# Design review: a minibinder for a PEP-CTERM protein-sorting domain-containing protein

The target was a PEP-CTERM protein-sorting domain-containing protein from Sphingomonadales.

Target sequence: MATPASAAVVFNLDNVKLVDGGTLTGSFTTSDDLSVLEDFSITSAGGNGWPYGVFTGTTYTMADAINPVFWTSAQGISAKFAGGSQLNIFFSSALTAAGAMLDQTTSETQKLAGSRWLTEGSVSAVAGAGGVPEPATWAMMIAGFGLVGAAMRRRKAQVRFA

Starting binder sequence: SKLTKAEIEENFTEYLAVLKEMVDRIKRLAKAVEETGSDVAMAKLLTFARFVMELIAFMNRFIAENDVSEELKQRYKEILAELQ

Modelled complex:
């Protein structure tokens, strides 16, 4: 028995913002080889409503999920919930032990509010979990991609709201 | 409470810019599905298509409620035709 299912990697959602100014915070947990989604708890909050509905803050957990999906090659998480809500966390490239940038298709859907999608954000392993030896390099990569990409996307999306 | 003519033009022009970018991204996602047959590529495509449909519904309502110029409405039809 080389590896009982005790090893896991926890990833945090970092600076995840949606087109209406809403946020996603929380974490998900995978097996150490990134092949299995073991858990998630992700909270949506805030936002002014994209442009036709207001979202209700809620916490999405794997225990409440209907047929959650961990997409092939660790490319994303999708889940549906009672009441018609849907959460999609898509990565721009396959998740690694360092994390990933989020793809713009990352989104929250609520039946009465519609959908809101990513303007900025990434995921990264919990401190100490991935053993990242150069936090400044990693933070710079996340900040550079996230700030530039999200600012460009947020500028377009915010202006398109008005 | 009523938007001015200038505000209508400015808002709808910006909705068109967002719609155009979303349509361009749908085309890239559709190409990815065709090239890979990937389940995740299909999921991204279907997810983003929902966003496009929701924006279209909003823009159609905006046109019904505001006097959007014929020039902007023609631009809108041209962008929608790219989804063909």
């Amino acid at each position: 028995m080389a590896t009982p299912a005790s090893a896991a990697v926890v990833f945090n959602l970092d600076n995840v913002k949606l087109v209406d100014g809403g946020t996603l915070t929380g974490s998900f947990t995978t097996s150490d080889d990134l092949s299995v989604l073991e858990d998630f708890s992700i909270t949506s909050a805030g936002g002014n409503g994209w442009p036709y509905g207001v979202f209700t803050g809620t916490t999405y957990t794997m225990a409440d999920a209907i047929n959650p999906v961990f997409w092939t090659s660790a490319q994303g998480i999708s889940a549906k919930f009672a009441g018609g809500s849907q959460l999609n966390i898509f990565f721009s490239s396959a998740l690694t032990a360092a994390g990933a940038m989020l793809d713009q298709t990352t989104s929250e859907t609520q039946k009465l509010a519609g959908s809101r999608w990513l303007t900025e954000g990434s995921v990264s392993a919990v401190a100490g979990a991935g053993g990242v030896p150069e936090p400044a390099t990693w933070a710079m990569m996340i900040a550079g991609f996230g700030l530039v990409g999200a600012a460009m996307r947020r500028r377009k999306a915010q202006v398109r709201f008005a | 409470s009523k938007l001015t003519k200038a505000e209508i033009e400015e808002n709808f022009t910006e909705y068109l810019a967002v719609l155009k970018e979303m349509v361009d991204r749908i085309k890239r996602l559709a190409k990815a599905v065709e090239e890979t047959g990937s389940d995740v590529a299909m999921a991204k495509l279907l997810t983003f298509a929902r966003f496009v449909m929701e924006l279209i519904a909003f823009m159609n309502r905006f046109i019904a409620e505001n006097d959007v110029s014929e020039e902007l409405k023609q631009r809108y039809k041209e962008i929608l035709a790219e989804l063909q």

The structures and binding effects described here may be plausible, but all were predicted rather than measured.

## Helix 2 and the target's aromatic residues

The first mutant combined Ala43→Leu and Glu54→Gln in the binder's helix 2, and predicted affinity decreased sharply. In the starting design, Ala43 had rested against the target's Trp71 and Phe90. Glu54 had touched target Tyr52 and Gly114 and hydrogen-bonded to both the backbone and side chain of Ser115. The mutant could not be placed reliably, so crowding by leucine and altered hydrogen bonding by glutamine both remained possible causes.

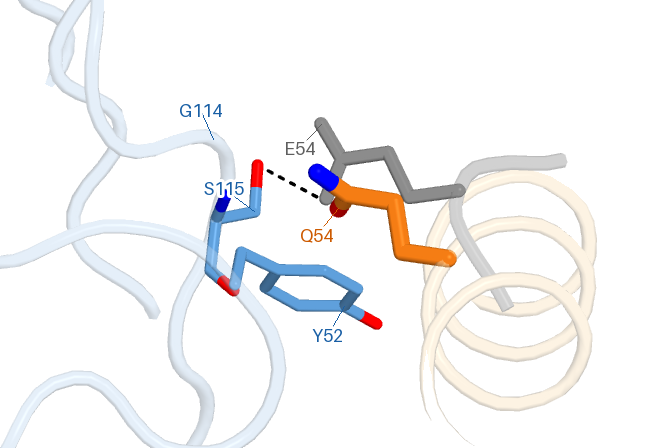
Glu54→Gln, with the old side chain in gray, the new one in orange, and target Tyr52, Gly114 and Ser115 in blue. Only one of the repeated predictions is pictured each time, with dashes for its possible hydrogen bonds; some don't hold up in repeat predictions, and the text doesn't count them.

Met22→Leu in helix 1, with Leu55→Met in helix 2, ranked higher than the start and became the running best. Leu22 lay against target Trp117 as methionine had, while Met55 kept the contact with target Trp50 and added Pro51. The longer, more flexible methionine may have fitted this nonpolar stretch of loop better, though neither mutation was tested alone.

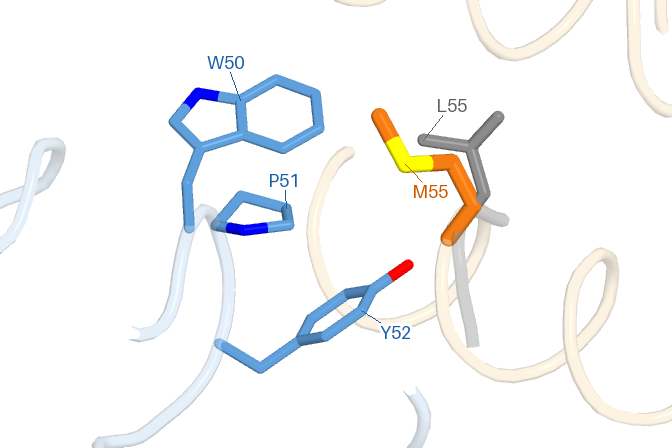
Leu55→Met beside the target's Trp50, Pro51 and Tyr52.

Pairing Val40→Gln with Glu54→Tyr brought a large predicted loss. Val40 had sat among the target's Trp71, Gln75 and Phe90, and Glu54 had bonded to target Ser115. No dependable model of the complex emerged. A polar amide beside the aromatic rings, a bulky ring replacing the carboxylate, or both could have been responsible.

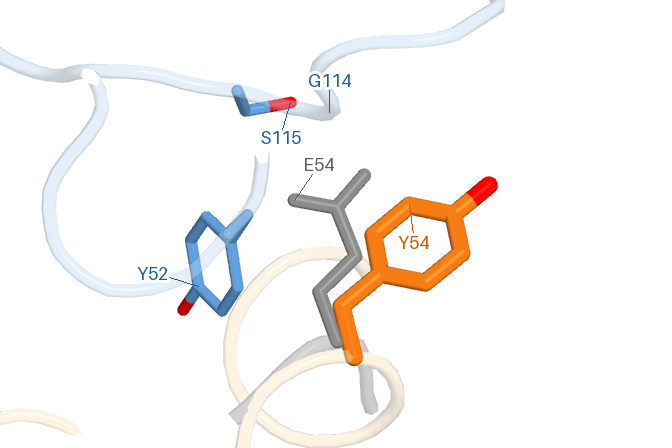
Glu54→Tyr, overlaid on the earlier design's pose, with target Tyr52, Gly114 and Ser115.

Phe58→Tyr left predicted affinity about the same and was not kept. The ring still lay against target Pro51 and Tyr52, and tyrosine added a hydrogen bond to the Pro51 backbone. That bond may have done little more than replace one to water.

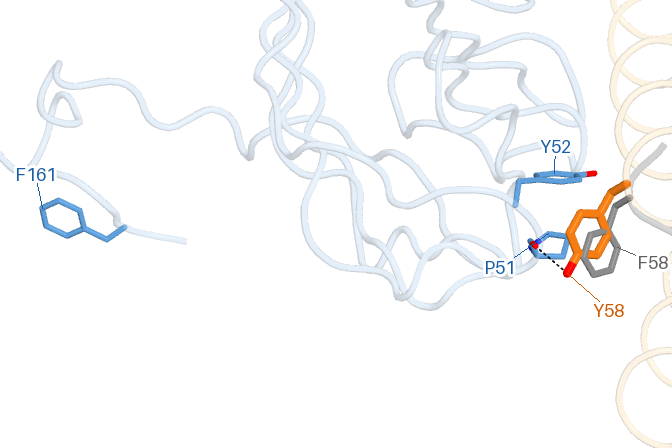
Phe58→Tyr with the target's Pro51, Tyr52 and Phe161.

For Val40→Ala with Met42→Phe, the predicted effect was strongly negative. Of valine's partners on the target, alanine retained Gln75 but lost Trp71 and Phe90, and binder Ala43 also came away from Phe90. Position 42 had no consistent contact before or after. The reduced hydrophobic packing was a likely cause, although Phe42 might also have disturbed the binder's fold.

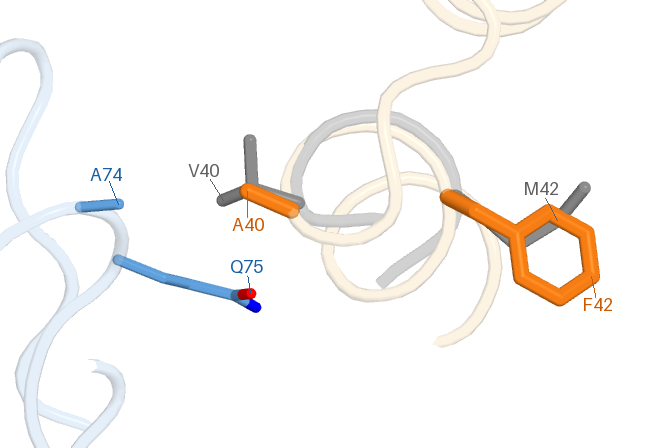
Val40→Ala and Met42→Phe, with the old binder overlaid on the new pose, near target Ala74 and Gln75.

## The strand surface from Phe90 to Trp117

On its own, Glu54→Ile ranked lower than the running best. Isoleucine touched target Pro51 and Ser115 but could not reproduce glutamate's hydrogen bonds to the serine. The binder shifted: its Arg50 lost hydrogen bonds to target Gln86 and Thr109, and its Val18 left Trp117. New contacts from binder Thr47 to target Thr105 and from Phe58 to Trp50 apparently did not compensate, suggesting that glutamate helped hold the helix in register.

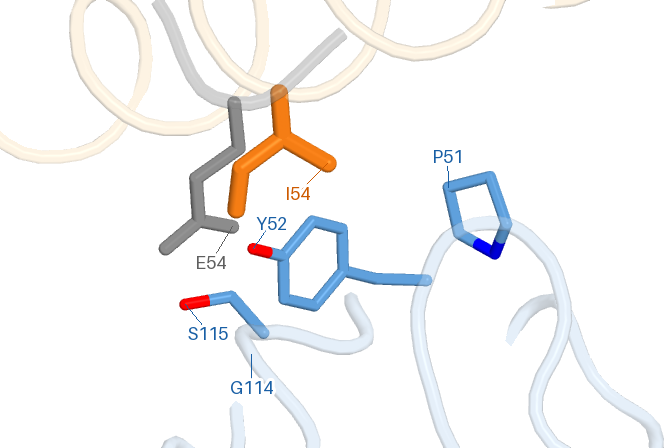
Glu54→Ile among target Pro51, Tyr52, Gly114 and Ser115.

The double mutation Phe51→Tyr and Met55→Tyr was expected to hurt binding. Tyr51 preserved the packing against target Ser107, Ser115 and Trp117 and gained a hydrogen bond to Ser107. Tyr55, however, only grazed the target, where methionine had settled against Trp50 and Pro51. Binder Val18 and Phe48 lost contacts, while Thr47 and Phe58 gained some. A poor fit of the rigid ring at position 55 was plausible, but the two effects could not be separated.

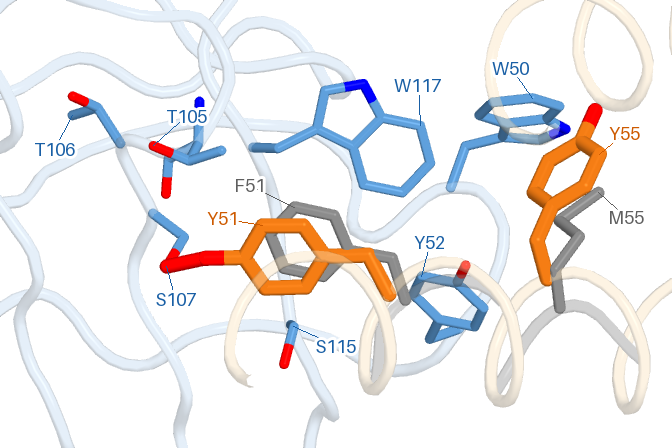
Phe51→Tyr and Met55→Tyr, with target residues including Trp50, Tyr52, Ser107, Ser115 and Trp117.

With Thr47→Tyr, predicted affinity decreased steeply. Threonine had only brushed the target's Asn88, Phe90, Thr105 and Ser107, whereas tyrosine pressed against Asn88 and Phe90. The binder moved, taking its Val40 and Ala43 off Phe90 and its Glu54 off target Gly114. The large ring seemed to act as a wedge, making its own contacts at the expense of others along the helix.

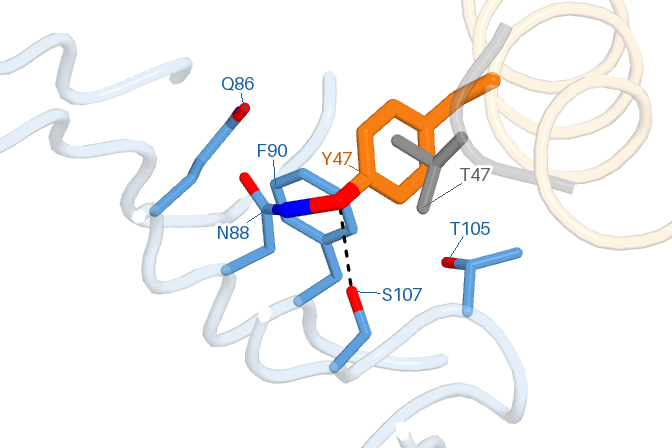
Thr47→Tyr facing target Gln86, Asn88, Phe90, Thr105 and Ser107.

Leu22→Gly ranked far lower than the running best. Leucine had leaned on target Trp117, and without it the binder had no well-defined placement. Glycine offers no side chain to cover an indole ring and also tends to destabilize helices, so both the interface and helix 1 may have suffered.

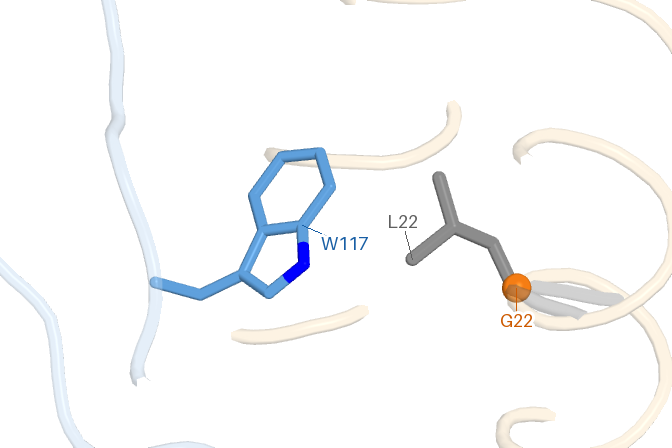
Leu22→Gly, superimposed on the earlier design's pose, beside target Trp117.

## The Asp103–Thr105 loop and other polar contacts

Together, Lys44→Asn and Thr47→Leu produced a large predicted loss. Lys44 had stretched along target Phe90, Asp103 and Thr105 and hydrogen-bonded to the Phe91 backbone, while Thr47 had made only glancing contact. The mutant's placement was too uncertain to interpret. Asparagine may have been too short to stand in for lysine, or leucine too bulky for position 47.

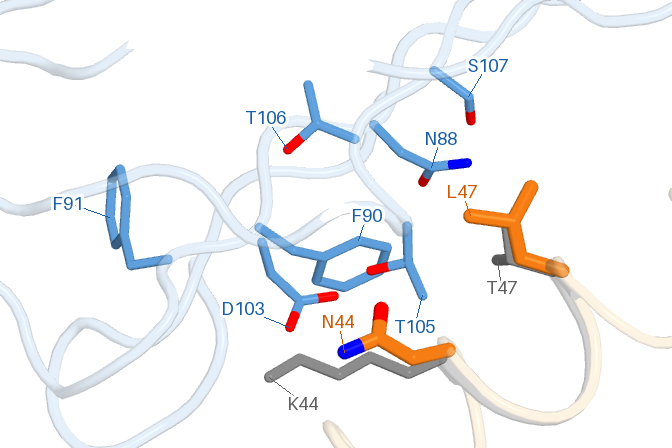
Lys44→Asn and Thr47→Leu, overlaid on the earlier design's pose, with target residues including Phe90, Phe91, Asp103 and Thr105.

The predicted effect of Arg25→His with Phe58→Glu was roughly neutral, and the running best stood. Histidine reproduced arginine's packing and hydrogen bond with target Gln104. Glutamate scarcely reached target Pro51 and Tyr52, which suggested that the phenylalanine ring had contributed little there, unless the two mutations offset each other.

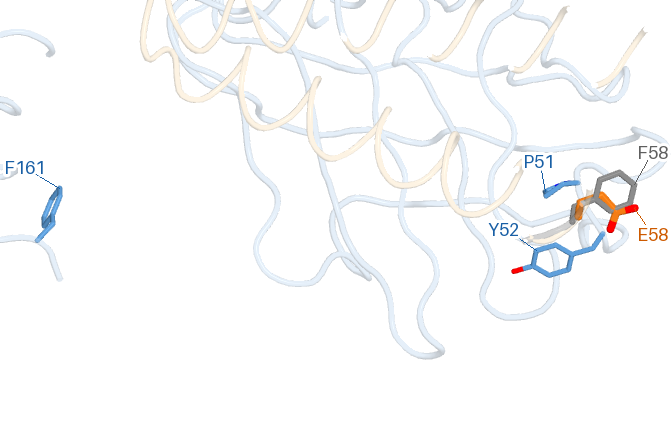
Phe58→Glu near the target's Pro51, Tyr52 and Phe161.

Phe48→Asn gave a large predicted gain and joined Leu22 and Met55 in the running best. Phenylalanine had lain against target Gln104 and Thr105, whereas asparagine hydrogen-bonded to Thr105. Nearby, binder Lys44 formed a salt bridge with target Asp103, and binder Thr47 closed onto Thr105. A small amide probably suited this polar loop better than a hydrophobic ring, and may have let its neighbours approach more closely.

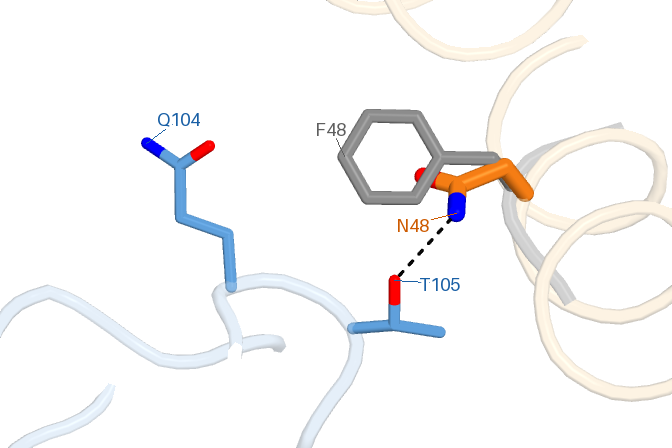
Phe48→Asn next to target Gln104 and Thr105.

A mutant carrying Leu22→Met and Arg50→Ser ranked about level with the new running best and was set aside. Methionine maintained the contact with target Trp117, but serine gave up arginine's hydrogen bonds to target Gln86 and Thr109. Gains elsewhere may have balanced this: binder Glu14 met target Trp50, binder Arg25 hydrogen-bonded to Gln104, and the backbone of binder Met55 bonded to Tyr52.

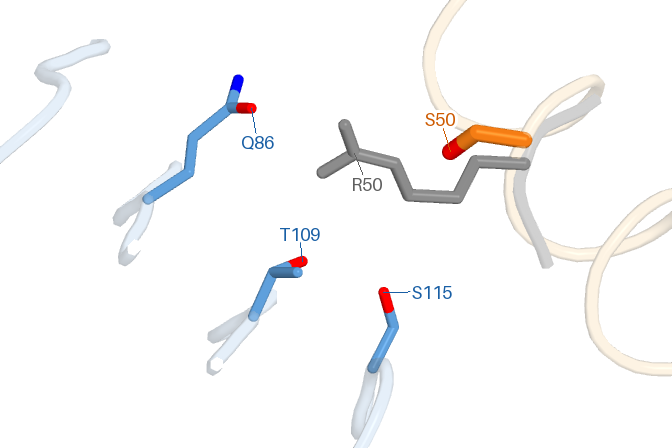
Arg50→Ser with the target's Gln86, Thr109 and Ser115.

## The Trp71–Phe90 patch and nearby loop

Tested singly, Val40→Gln decreased predicted affinity. Glutamine hydrogen-bonded to the backbones of target Ala74 and Phe91 and touched Ala74 and Gln75, but it abandoned valine's packing against Trp71 and Phe90. Binder Asp39 also lost Trp71, while the Met55 backbone gained a bond to target Tyr52. Covering the aromatic pair appeared to be worth more than the added hydrogen bonds, in line with the earlier alanine mutant.

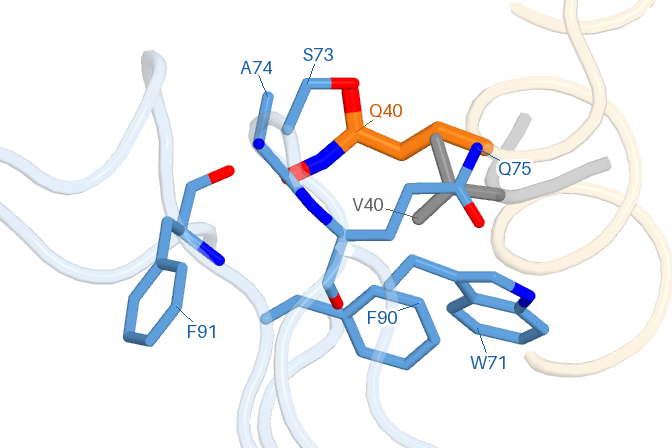
Val40→Gln amid target Trp71, Ser73, Ala74, Gln75, Phe90 and Phe91.

Arg25→Gln was expected neither to help nor to hurt, so arginine stayed. Where arginine had rested on target Gln104, glutamine only skimmed Gln104 and Thr105. Binder Thr47 traded target Thr105 for Phe90, and Asn48 lost its hydrogen bond to Thr105. That bond alone was therefore unlikely to explain the advantage of Asn48.

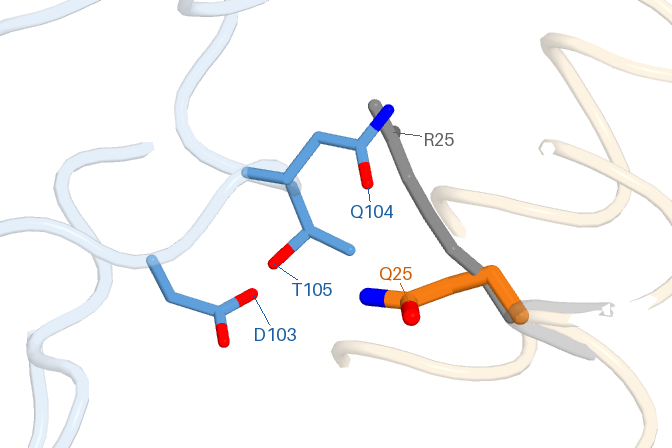
Arg25→Gln, with the old binder superimposed on the new pose, beside target Asp103, Gln104 and Thr105.

Combining Arg25→Val with Lys44→Leu had a strongly negative predicted effect. Arg25 had touched target Gln104, and Lys44 had supplied the salt bridge to target Asp103 and the bond to the Phe91 backbone, neither of which a leucine side chain can make. No trustworthy pose was obtained. Since position 25 had tolerated other residues, losing lysine was the likelier cause, although valine, a poor helix former, could have contributed.

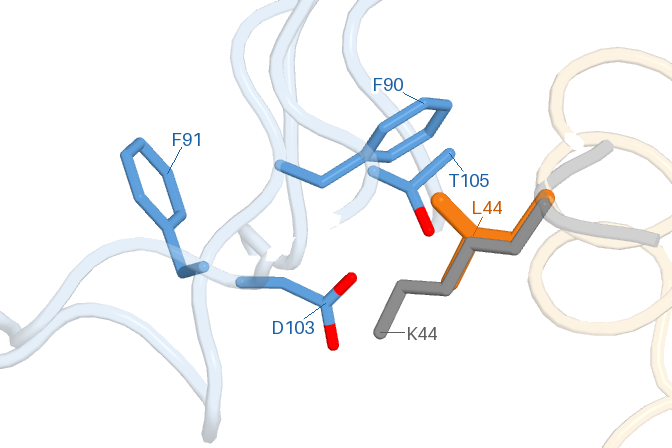
Lys44→Leu, overlaid on the earlier design's pose, with target Phe90, Phe91, Asp103 and Thr105.

## The centre and periphery of the interface

Phe51→Leu resulted in a predicted loss. Phenylalanine had spanned the target's Thr105, Ser107, Ser115 and Trp117, but leucine reached only Trp117. Binder Thr47 and Asn48 both lost hold of Thr105, although Thr47 picked up target Phe90 and Arg25 bonded to the Gln104 backbone. A broad, flat ring probably covered these strands in a way that the smaller, branched side chain could not.

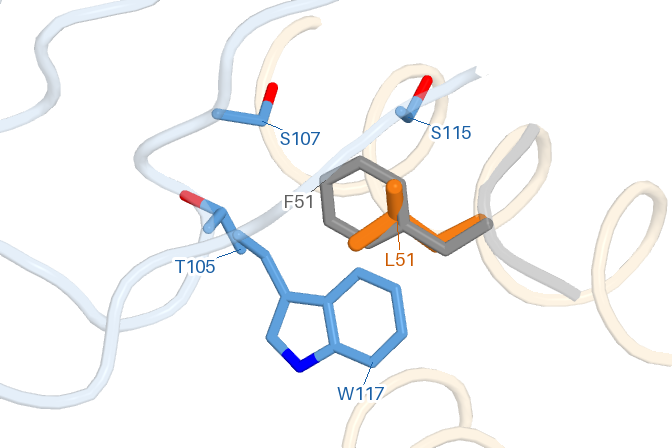
Phe51→Leu against target Thr105, Ser107, Ser115 and Trp117.

With Ala57→Gly in helix 2 and Ala81→Asp in helix 3, predicted affinity was essentially unchanged, and neither mutation was carried forward. Neither position engaged the target consistently before or after. Binder Glu21 and Arg25 gained hydrogen bonds to target Gln104, with no evident link to the mutations.

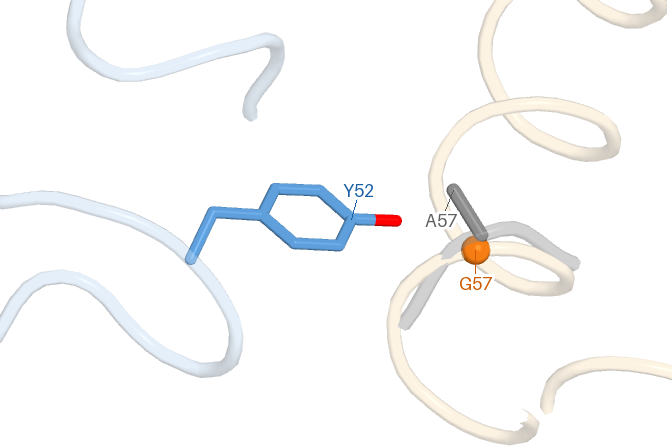
Ala57→Gly shown with the target's Tyr52.

## The interface as a whole

The best design overall carried Met22→Leu, Phe48→Asn and Leu55→Met, and it ranked far higher than the start in predicted binding.

Its sequence: SKLTKAEIEENFTEYLAVLKELVDRIKRLAKAVEETGSDVAMAKLLTNARFVMEMIAFMNRFIAENDVSEELKQRYKEILAELQ

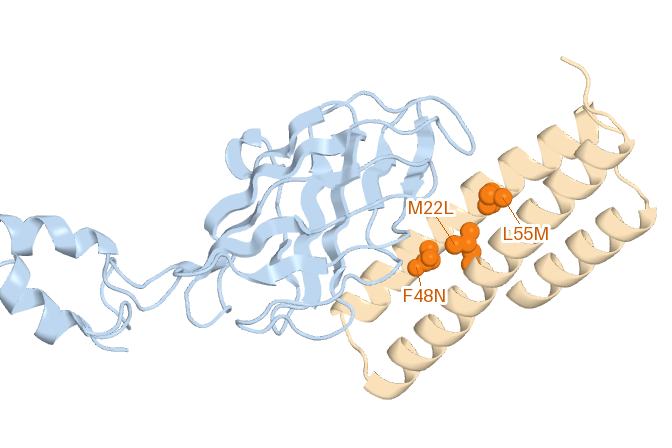
The whole final complex, with the target in pale blue, the binder in pale orange, and side chains that differ from the start as orange spheres.

The predictions favored an interface carried mainly by binder helix 2. At one end, they preferred compact nonpolar residues, Val40 and Ala43, against the target's Trp71 and Phe90. Facing the target's Asp103–Thr105 loop, they favored a long, positively charged Lys44, a small Thr47 and a polar Asn48, the clearest single improvement. Farther along, they favored the aromatic Phe51 across the target's strands and the hydrogen-bonding Glu54 at target Ser115. Hydrophobic side chains completed the surface: leucine or methionine at binder position 22 against target Trp117, and Met55 beside target Pro51. The evidence for positions 43, 44 and 55 came only from double mutants and was less certain.

Binder positions 25, 50, 57, 58 and 81 appeared more tolerant, each accepting at least one replacement, often as part of a pair. The predictions disfavored a bulky residue at 47, phenylalanine at 48, glycine at 22, a smaller aliphatic residue at 51, and replacements for Lys44 or Glu54. They also gave no reward for added hydrogen bonds that came with lost packing against the target's aromatic residues.